The target is a YdhG-like domain-containing protein from Bacteroidota.

Target sequence: MASEIAELDNYYLKHPEPIQGCLLALKSIILAADKEISHERIYQIPFFCYKGKKLCFLWVNRKKLLLGFVEDKSLFPKIPGVRSKDQFSTMIIDPNADLPLEIILKNLQDGIAKYDRL

Starting antibody Fv, with each chain numbered sequentially: VH: EVKLEESGGGLVQPGGSMKLSCAASGFRDLNLRMDWVRQSPEKGLEWVAEILTESKGYATNYAESVKGRFTISRDDSRSVVYLQMNNLKPEDTGIYYCTGLKFIYWGQGTTLTVSS VL: DIVLTQSPASLAVSLGQRATISCRASESVTSGGFAQLNWFQQKAGQPPKFLIYAASVLRSGVPARFSGSGSGTDFSLIIHPVEEDDTAVYFCQQMDKFPYTFGGGTKLEIK

Predicted structure:
């Protein structure tokens, strides 16, 4: 637990600006959205869980900053050959542009509502 | 485009009642916590009431100054939020705003005047 | 209730200069390292307009000359450079602890 927190903090701090600042702002937005959201290290990247269930994640891949959300698979057509990672949809965040706060908050509330209904 | 529009304000005597409405449009569904905030010259901006989503049991909370007199409710099928206000007092006078998505969206407000 | 005290109550700033507006909370509004403090702008005859989420995150479409900072009990809104369109009252708001509360406002005028 303590070593996971240190590794999680290192994930943010290892990135150069403007990516580092953008990641920290996204962390702030996500954690402030609901008091039941926890910050966890899963697959060696920052995950955010709602009442123990995966809600979203932050991932820097080849200089692209990705914010991924849990998707309702029943709303998407099944595509042959697509692997289990289709459980998440991702959006690319431009660290040099305004953060799409309204879209991010709405997506978080939608994910929370789905889990509350289970 | 998200839009909130309040209605139902007006002049009322102390002890009277009034019901405010907030029509929401531009949402696919009204799956948001909704709040009422009022504004007066004497007290500035005051949070009045919240109503949570269906998934949170439509739970409500009220400012202490209005508890027992005001009732917030919602009809998600019509995308409308209501504020029933009873036993009105002069200190309830102000502009009443409907807000959504953690106070990001605001309507234009509707004015309530409680005066004898 | 958490009291938010804004200072100054009003200020006049020359076009192009820096405006600094302070908000002090009577107790910490930071949970888990993140502040539940927002900033709003209100122009005469209009509803409040959301500017800043969680102390420092600008809403999309808010000009980069606006910035927010702070933690714990002490927060600031900085406008630099100020423009004529910035004439308004600015409010802070906390959402950390029930009941949610607003500051008393700071009136900004451009000379």
């Amino acid at each position: 637990m303590a070593s996971e927190i240190a590794e999680l903090d290192n994930y943010y701090l290892k990135h150069p600006e403007p990516i580092q600042g953008c990641l920290l702002a996204l962390k702030s937005i996500i954690l402030a959205a609901d008091k039941e959201i926890s910050h966890e290290r899963i697959y060696q990247i920052p995950f955010f869980c709602y009442k123990g269930k995966k809600l979203c994640f932050l991932w820097v891949n080849r200089k692209k900053l990705l914010l991924g959300f849990v998707e309702d698979k029943s709303l998407f057509p099944k595509i042959p050959g697509v692997r289990s990672k289709d459980q998440f949809s991702t959006m690319i965040i431009d660290p040099n542009a305004d953060l799409p706060l309204e879209i991010i908050l709405k997506n978080l509330q939608d994910g929370i509502a789905k889990y509350d209904r289970l | 485009e998200v839009k909130l529009e309040e209605s139902g304000g007006g002049l009322v005597q102390p002890g009277g009642s009034m019901k405010l409405s907030c029509a929401a449009s531009g949402f696919r569904d009204l799956n948001l916590r909704m709040d009422w905030v009022r504004q007066s010259p004497e007290k500035g901006l005051e949070w009045v009431a919240e109503i949570l989503t269906e998934s949170k049991g439509y739970a409500t909370n009220y400012a202490e100054s209005v508890k027992g007199r005001f009732t917030i409710s919602r009809d998600d099928s019509r995308s409308v939020v209501y504020l029933q206000m009873n036993n009105l007092k002069p200190e309830d006078t102000g502009i009443y705003y409907c807000t959504g998505l953690k106070f990001i969206y605001w309507g234009q407000g509707t004015t309530l005047t409680v005066s004898s | 209730d958490i009291v938010l005290t804004q200072s100054p109550a009003s200020l006049a700033v020359s076009l192009g200069q820096r405006a600094t507006i302070s908000c002090r909370a009577s107790e910490s509004v930071t949970s888990g390292g993140f502040a539940q403090l927002n900033w709003f702008q209100q122009k005469a005859g209009q509803p409040p307009k959301f500017l800043i989420y969680a102390a420092s995150v600008l809403r999309s479409g808010v000009p980069a000359r606006f910035s927010g900072s702070g933690s714990g009990t002490d927060f600031s809104l900085i406008i630099h450079p100020v423009e004529e369109d910035d004439t308004a009252v600015y409010f802070c708001q906390q959402m950390d602890k029930f009941p949610y509360t607003f500051g008393g406002g700071t009136k900004l005028e451009i000379k």

All structures here are computed, and the effect of each substitution is inferred from how a model rates the interface, not from measurement.

## Step 1: Light V57W

Light V57W, in CDR-L2, is predicted to be harmful. The valine rests against I29 on a target helix, a modest hydrophobic contact. With tryptophan in its place, the model cannot settle on a reliable arrangement of the complex, so there are no new contacts to inspect. The large ring may simply need more room than this spot offers. The starting design remains the baseline.

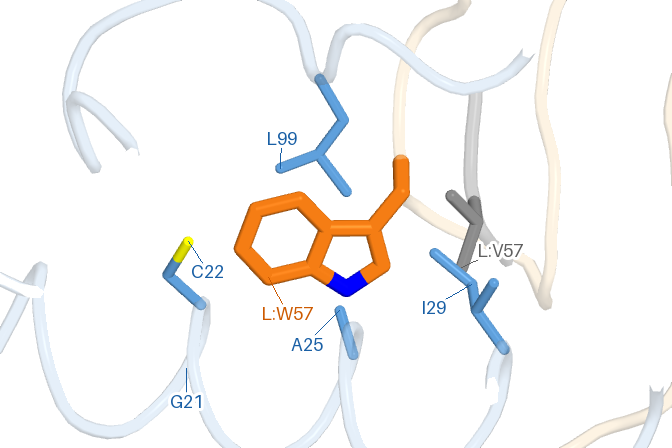
Light V57W near target A25, I29 and L99, with the old side chain in gray, the new one in orange and target residues in blue. In every panel, a dashed line is a polar contact in that particular model; the description keeps to bonds found in a majority of the models.

## Step 2: Light G32R

The CDR-L1 substitution light G32R is predicted to be helpful. Glycine makes no lasting contact with the target, whereas arginine hydrogen bonds to the backbone of target L31 and I37 and lies against K35. Arginine combines a long reach with several hydrogen bond donors, which suits exposed backbone carbonyls and probably explains the gain. Light R32 joins the baseline.

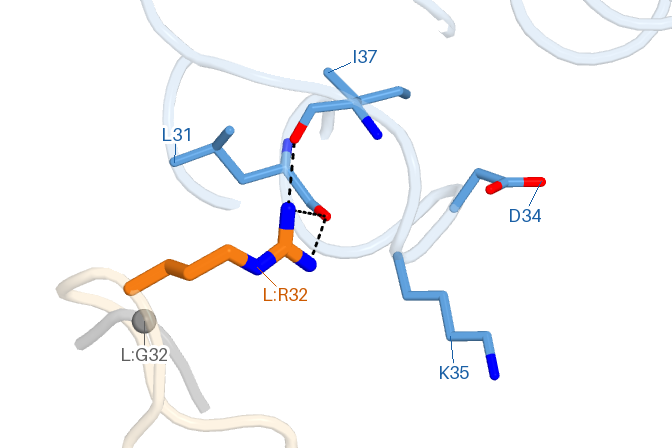
Light G32R with target L31, D34, K35 and I37.

## Step 3: Light R32W

At the same position, light R32W is predicted to be damaging. Tryptophan only grazes target K35 and I37, and the arginine's backbone hydrogen bonds disappear. So does a hydrogen bond from light Y53 to the backbone of target I29. Taken with the glycine result, this suggests that the site rewards flexible reach and hydrogen bonding more than bulk. Arginine stays.

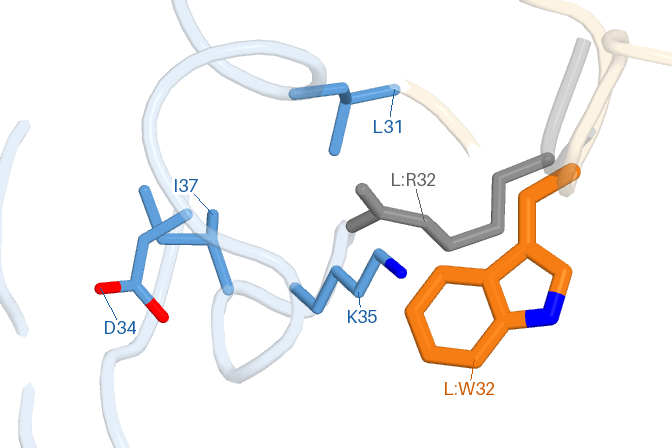
Light R32W beside target L31, D34, K35 and I37.

## Step 4: Heavy I104V

Shortening a CDR-H3 side chain with heavy I104V is predicted to be harmful. Isoleucine touches both L101 and E102 of the target, while valine keeps only E102. The link from light Y53 to the target I29 backbone is lost here too. Isoleucine's extra carbon appears to be what reaches the hydrophobic leucine, and the baseline keeps it.

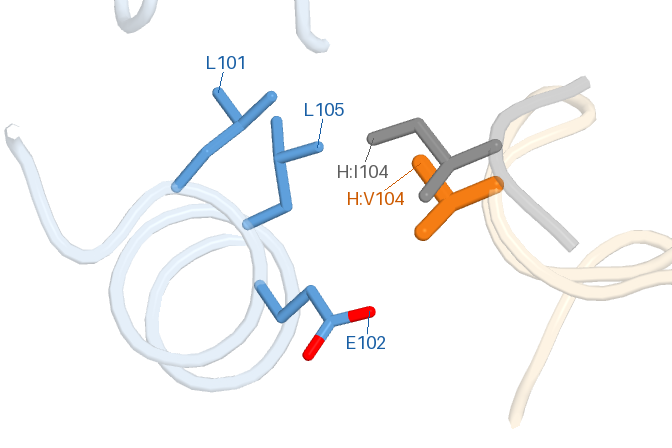
Heavy I104V with target L101, E102 and L105.

## Step 5: Heavy L32F

Heavy L32F, in CDR-H1, is predicted to be advantageous. The residue's own contacts do not explain why: the baseline leucine only brushes target K106, and phenylalanine has no consistent contact with the target. Next door, heavy N31 gains a hydrogen bond to the backbone of target Q109, while light R32 stops resting against target K35. The ring may act indirectly, by changing how the loop sits. Heavy F32 is carried forward.

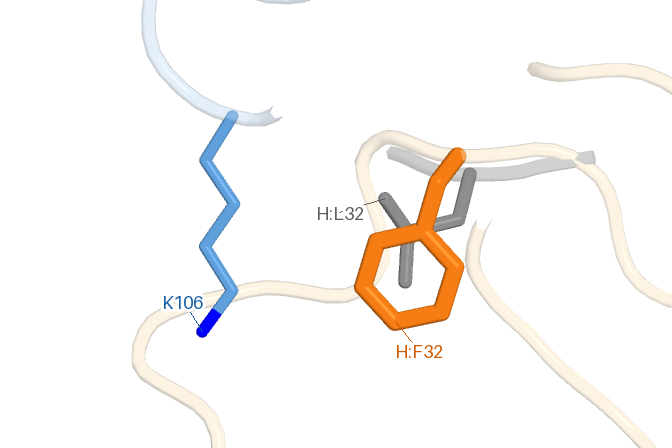
Heavy L32F and target K106.

## Step 6: Heavy L101V

Back in CDR-H3, heavy L101V is predicted to be damaging. Leucine spans target E102, L105 and K106, but the shorter valine reaches only L105. Light Y53 also loses touch with L105, and heavy N31 gives up its bond to Q109.

There are gains: heavy D29 forms a salt bridge with target K106, and heavy F32 settles against K106 and Q109. These evidently do not make up for the losses, and leucine is retained.

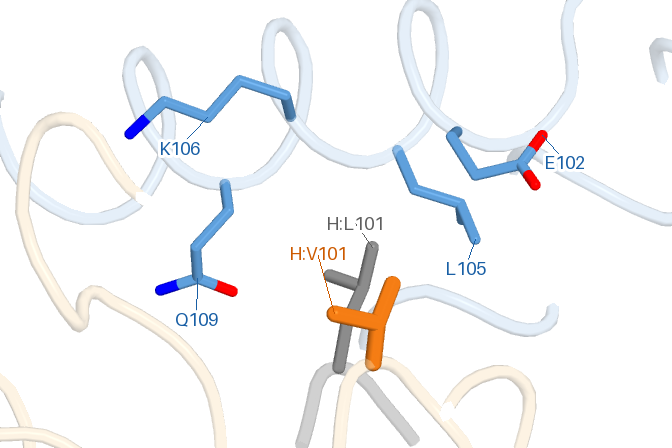
Heavy L101V facing target E102, L105, K106 and Q109.

## Step 7: Heavy L101T

Heavy L101T is also predicted to be harmful. Threonine is about the size of valine but more polar, and it hardly meets even target L105. Heavy D29 and F32 pick up the same contacts as in step 6, and light Y53 again loses L105. Both replacements are short and branch near the backbone, so leucine's longer hydrophobic side chain seems the better fit to this helix. The baseline is unchanged.

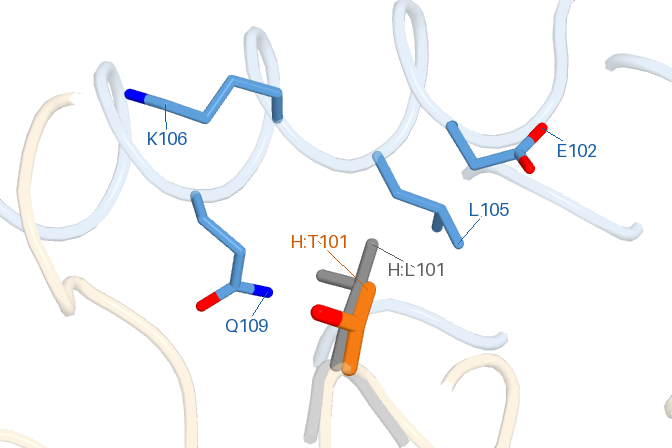
Heavy L101T facing target E102, L105, K106 and Q109.

## Step 8: Heavy E54Q, K56L and Y105D

Together, heavy E54Q, K56L and Y105D are predicted to be severely damaging. In the baseline's CDR-H2, E54 forms a salt bridge with target R117, while K56 pairs with target D34 and D116 and hydrogen bonds to Y50. In CDR-H3, Y105 lies against target E102 and K106, hydrogen bonding to the latter.

The variant yields no trustworthy model of the complex. Removing the complementary CDR-H2 charges and placing an aspartate near the acidic target E102 are both plausible causes, but this step cannot separate them. None of the substitutions is kept.

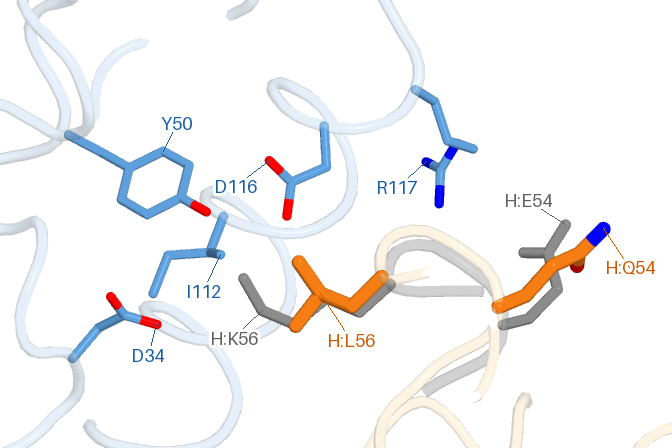
Heavy K56L and E54Q with target D34, Y50, I112, D116 and R117.

## Step 9: Heavy D29P, light Y53F and light V57F

The combination of heavy D29P, light Y53F and light V57F is predicted to be very harmful. Proline removes an aspartate that sat close to the like-charged target D110, but makes no stable contact itself. At light position 53, in the framework, phenylalanine keeps target I29, A32 and L101 but loses L105. Light F57 adds target S28 to the valine's contacts with A25 and I29.

Elsewhere, heavy R28 and E54 lose their salt bridges to target D110 and R117, and heavy N31 loses its bond to Q109. Proline might distort CDR-H1, or the light chain changes might shift the whole Fv, so no single substitution can be blamed. The baseline stands.

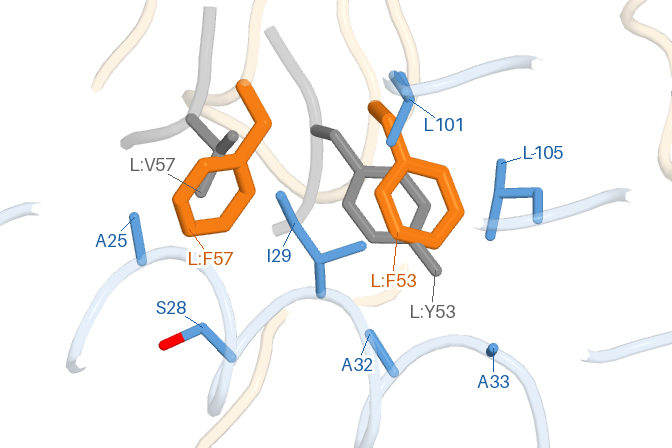
Light Y53F and V57F with target A25, S28, I29, A32, A33, L101 and L105.

## Step 10: Heavy K56P

On its own, heavy K56P is predicted to be highly damaging. Lysine's salt bridges to target D34 and D116 and its hydrogen bond to Y50 are beyond proline's chemistry, and the model no longer places the antibody with confidence. This isolates position 56 as sensitive, although proline also constrains the backbone, so lost charge may be only part of the cause. Lysine stays.

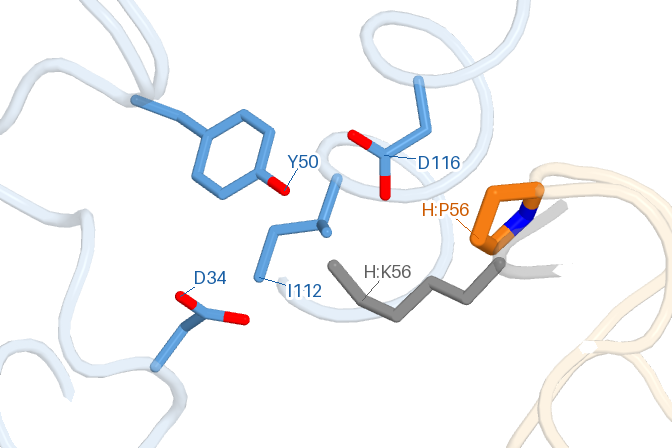
Heavy K56P near target D34, Y50, I112 and D116.

## Step 11: Light R59F

In CDR-L2, light R59F is predicted to be harmful. Arginine forms a salt bridge with target E102, whereas phenylalanine leans on target L101 instead. Light S60 gains a hydrogen bond to the backbone of target L99, but light Y53 loses contact with L105. The charge pair seems to be worth more than the new hydrophobic contact, and the baseline retains arginine.

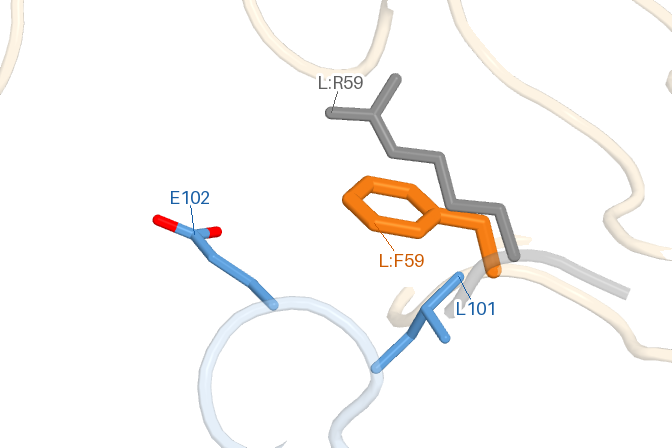
Light R59F with target L101 and E102.

## Step 12: Light F34Y

Adding a hydroxyl in CDR-L1 with light F34Y is predicted to be harmless, leaving the design about level with the baseline. Both rings sit against target L31 and A32, and the hydroxyl finds no partner on the target. Heavy D29 and F32 gain contacts with target K106, and light R32 returns to K35, without a clear net benefit. The substitution is not adopted in this step.

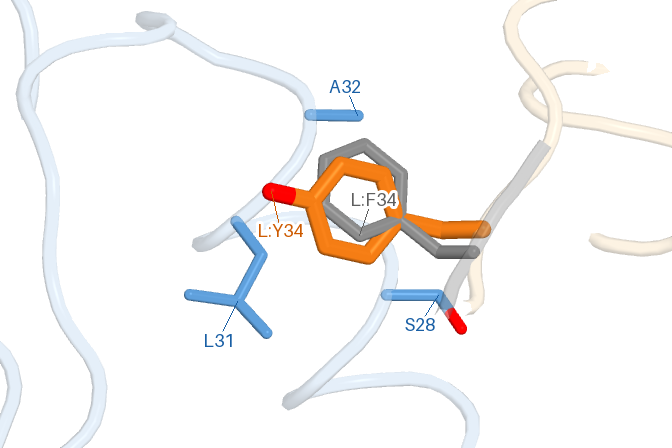
Light F34Y beside target S28, L31 and A32.

## Step 13: Heavy D29N, heavy T53P and light F34Y

Made together, heavy D29N, heavy T53P and light F34Y are predicted to be advantageous. Asparagine replaces the unfavorable charge near target D110 with hydrogen bonds to both D110 and K106, as a neutral amide can donate and accept. Heavy position 53, in CDR-H2, has no persistent target contact before or after. This time light Y34 hydrogen bonds to target K27 and lies along K27, S28 and L31.

Heavy R28 gains a hydrogen bond to target N107, though it also nears the like-charged K106. Heavy N31 trades its Q109 bond for contact with A113, and heavy K56 loses its salt bridge to D34. Since F34Y alone was neutral, the gain probably needs at least one heavy chain substitution, but their shares are unknown. All three enter the baseline.

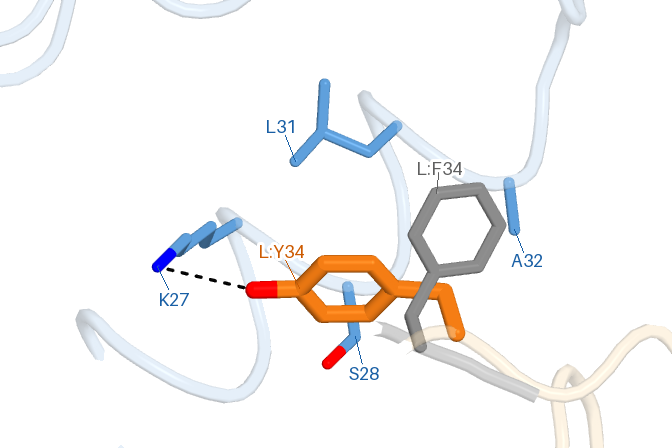
Light F34Y with target K27, S28, L31 and A32.

## Step 14: Heavy R28F, K56F and Y105W

The aromatic set of heavy R28F, K56F and Y105W is predicted to be severely harmful. In the baseline, R28 in CDR-H1 forms a salt bridge with target D110 and a hydrogen bond with N107. Heavy K56 engages target D116 and Y50, and heavy Y105 rests on target E102. No dependable complex emerges after the change. Losing positive charges that face target aspartates is a likely contributor, though added bulk could matter too. The set is dropped.

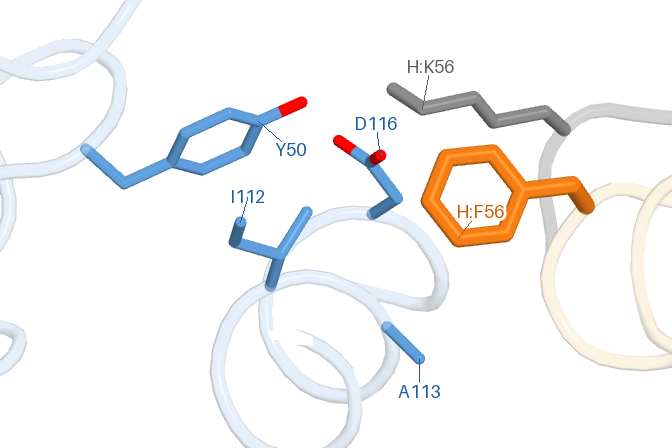
Heavy K56F near target Y50, I112, A113 and D116.

## What this target wants

The best design is the one from step 13, carrying heavy D29N, L32F and T53P with light G32R and F34Y. It is predicted to be far better than the start, and its interface is modelled with confidence.

Its sequence: VH: EVKLEESGGGLVQPGGSMKLSCAASGFRNLNFRMDWVRQSPEKGLEWVAEILPESKGYATNYAESVKGRFTISRDDSRSVVYLQMNNLKPEDTGIYYCTGLKFIYWGQGTTLTVSS VL: DIVLTQSPASLAVSLGQRATISCRASESVTSRGYAQLNWFQQKAGQPPKFLIYAASVLRSGVPARFSGSGSGTDFSLIIHPVEEDDTAVYFCQQMDKFPYTFGGGTKLEIK

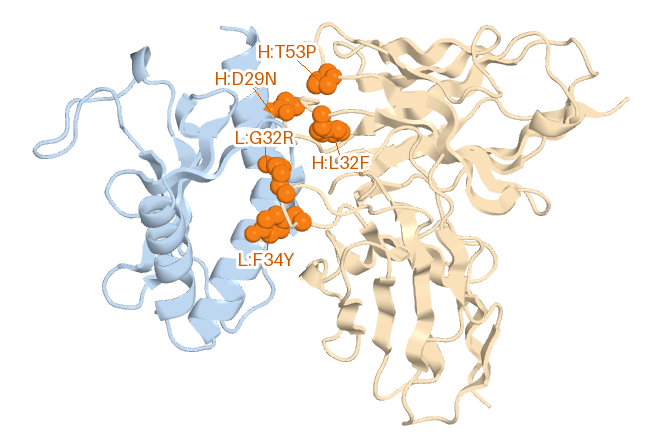
The whole final complex, with the target in pale blue, the antibody in pale orange and side chains that differ from the start as orange spheres.

The predictions favor close hydrophobic cover of target I29, A32, L101 and L105. Heavy L101 and I104 provide it along with light Y53 and V57. Shortening the heavy pair is unfavorable, as is tryptophan at light position 57.

Around that patch, they favor complementary charges: light R59 for target E102, heavy R28 for D110, heavy E54 for R117 and heavy K56 for D116. Every variant that replaced heavy K56 fared far worse, although only proline was tested alone.

At the edges, the models prefer arginine at light position 32 to reach the target backbone around L31 and I37, and either phenylalanine or tyrosine at light position 34. Phenylalanine is favored at heavy position 32, where it touches target K106 in the best design. A neutral amide at heavy position 29 appears to suit target K106 and D110, though that evidence comes from a combined step. The predictions argue most consistently against trading a well-paired charged side chain for a hydrophobic one.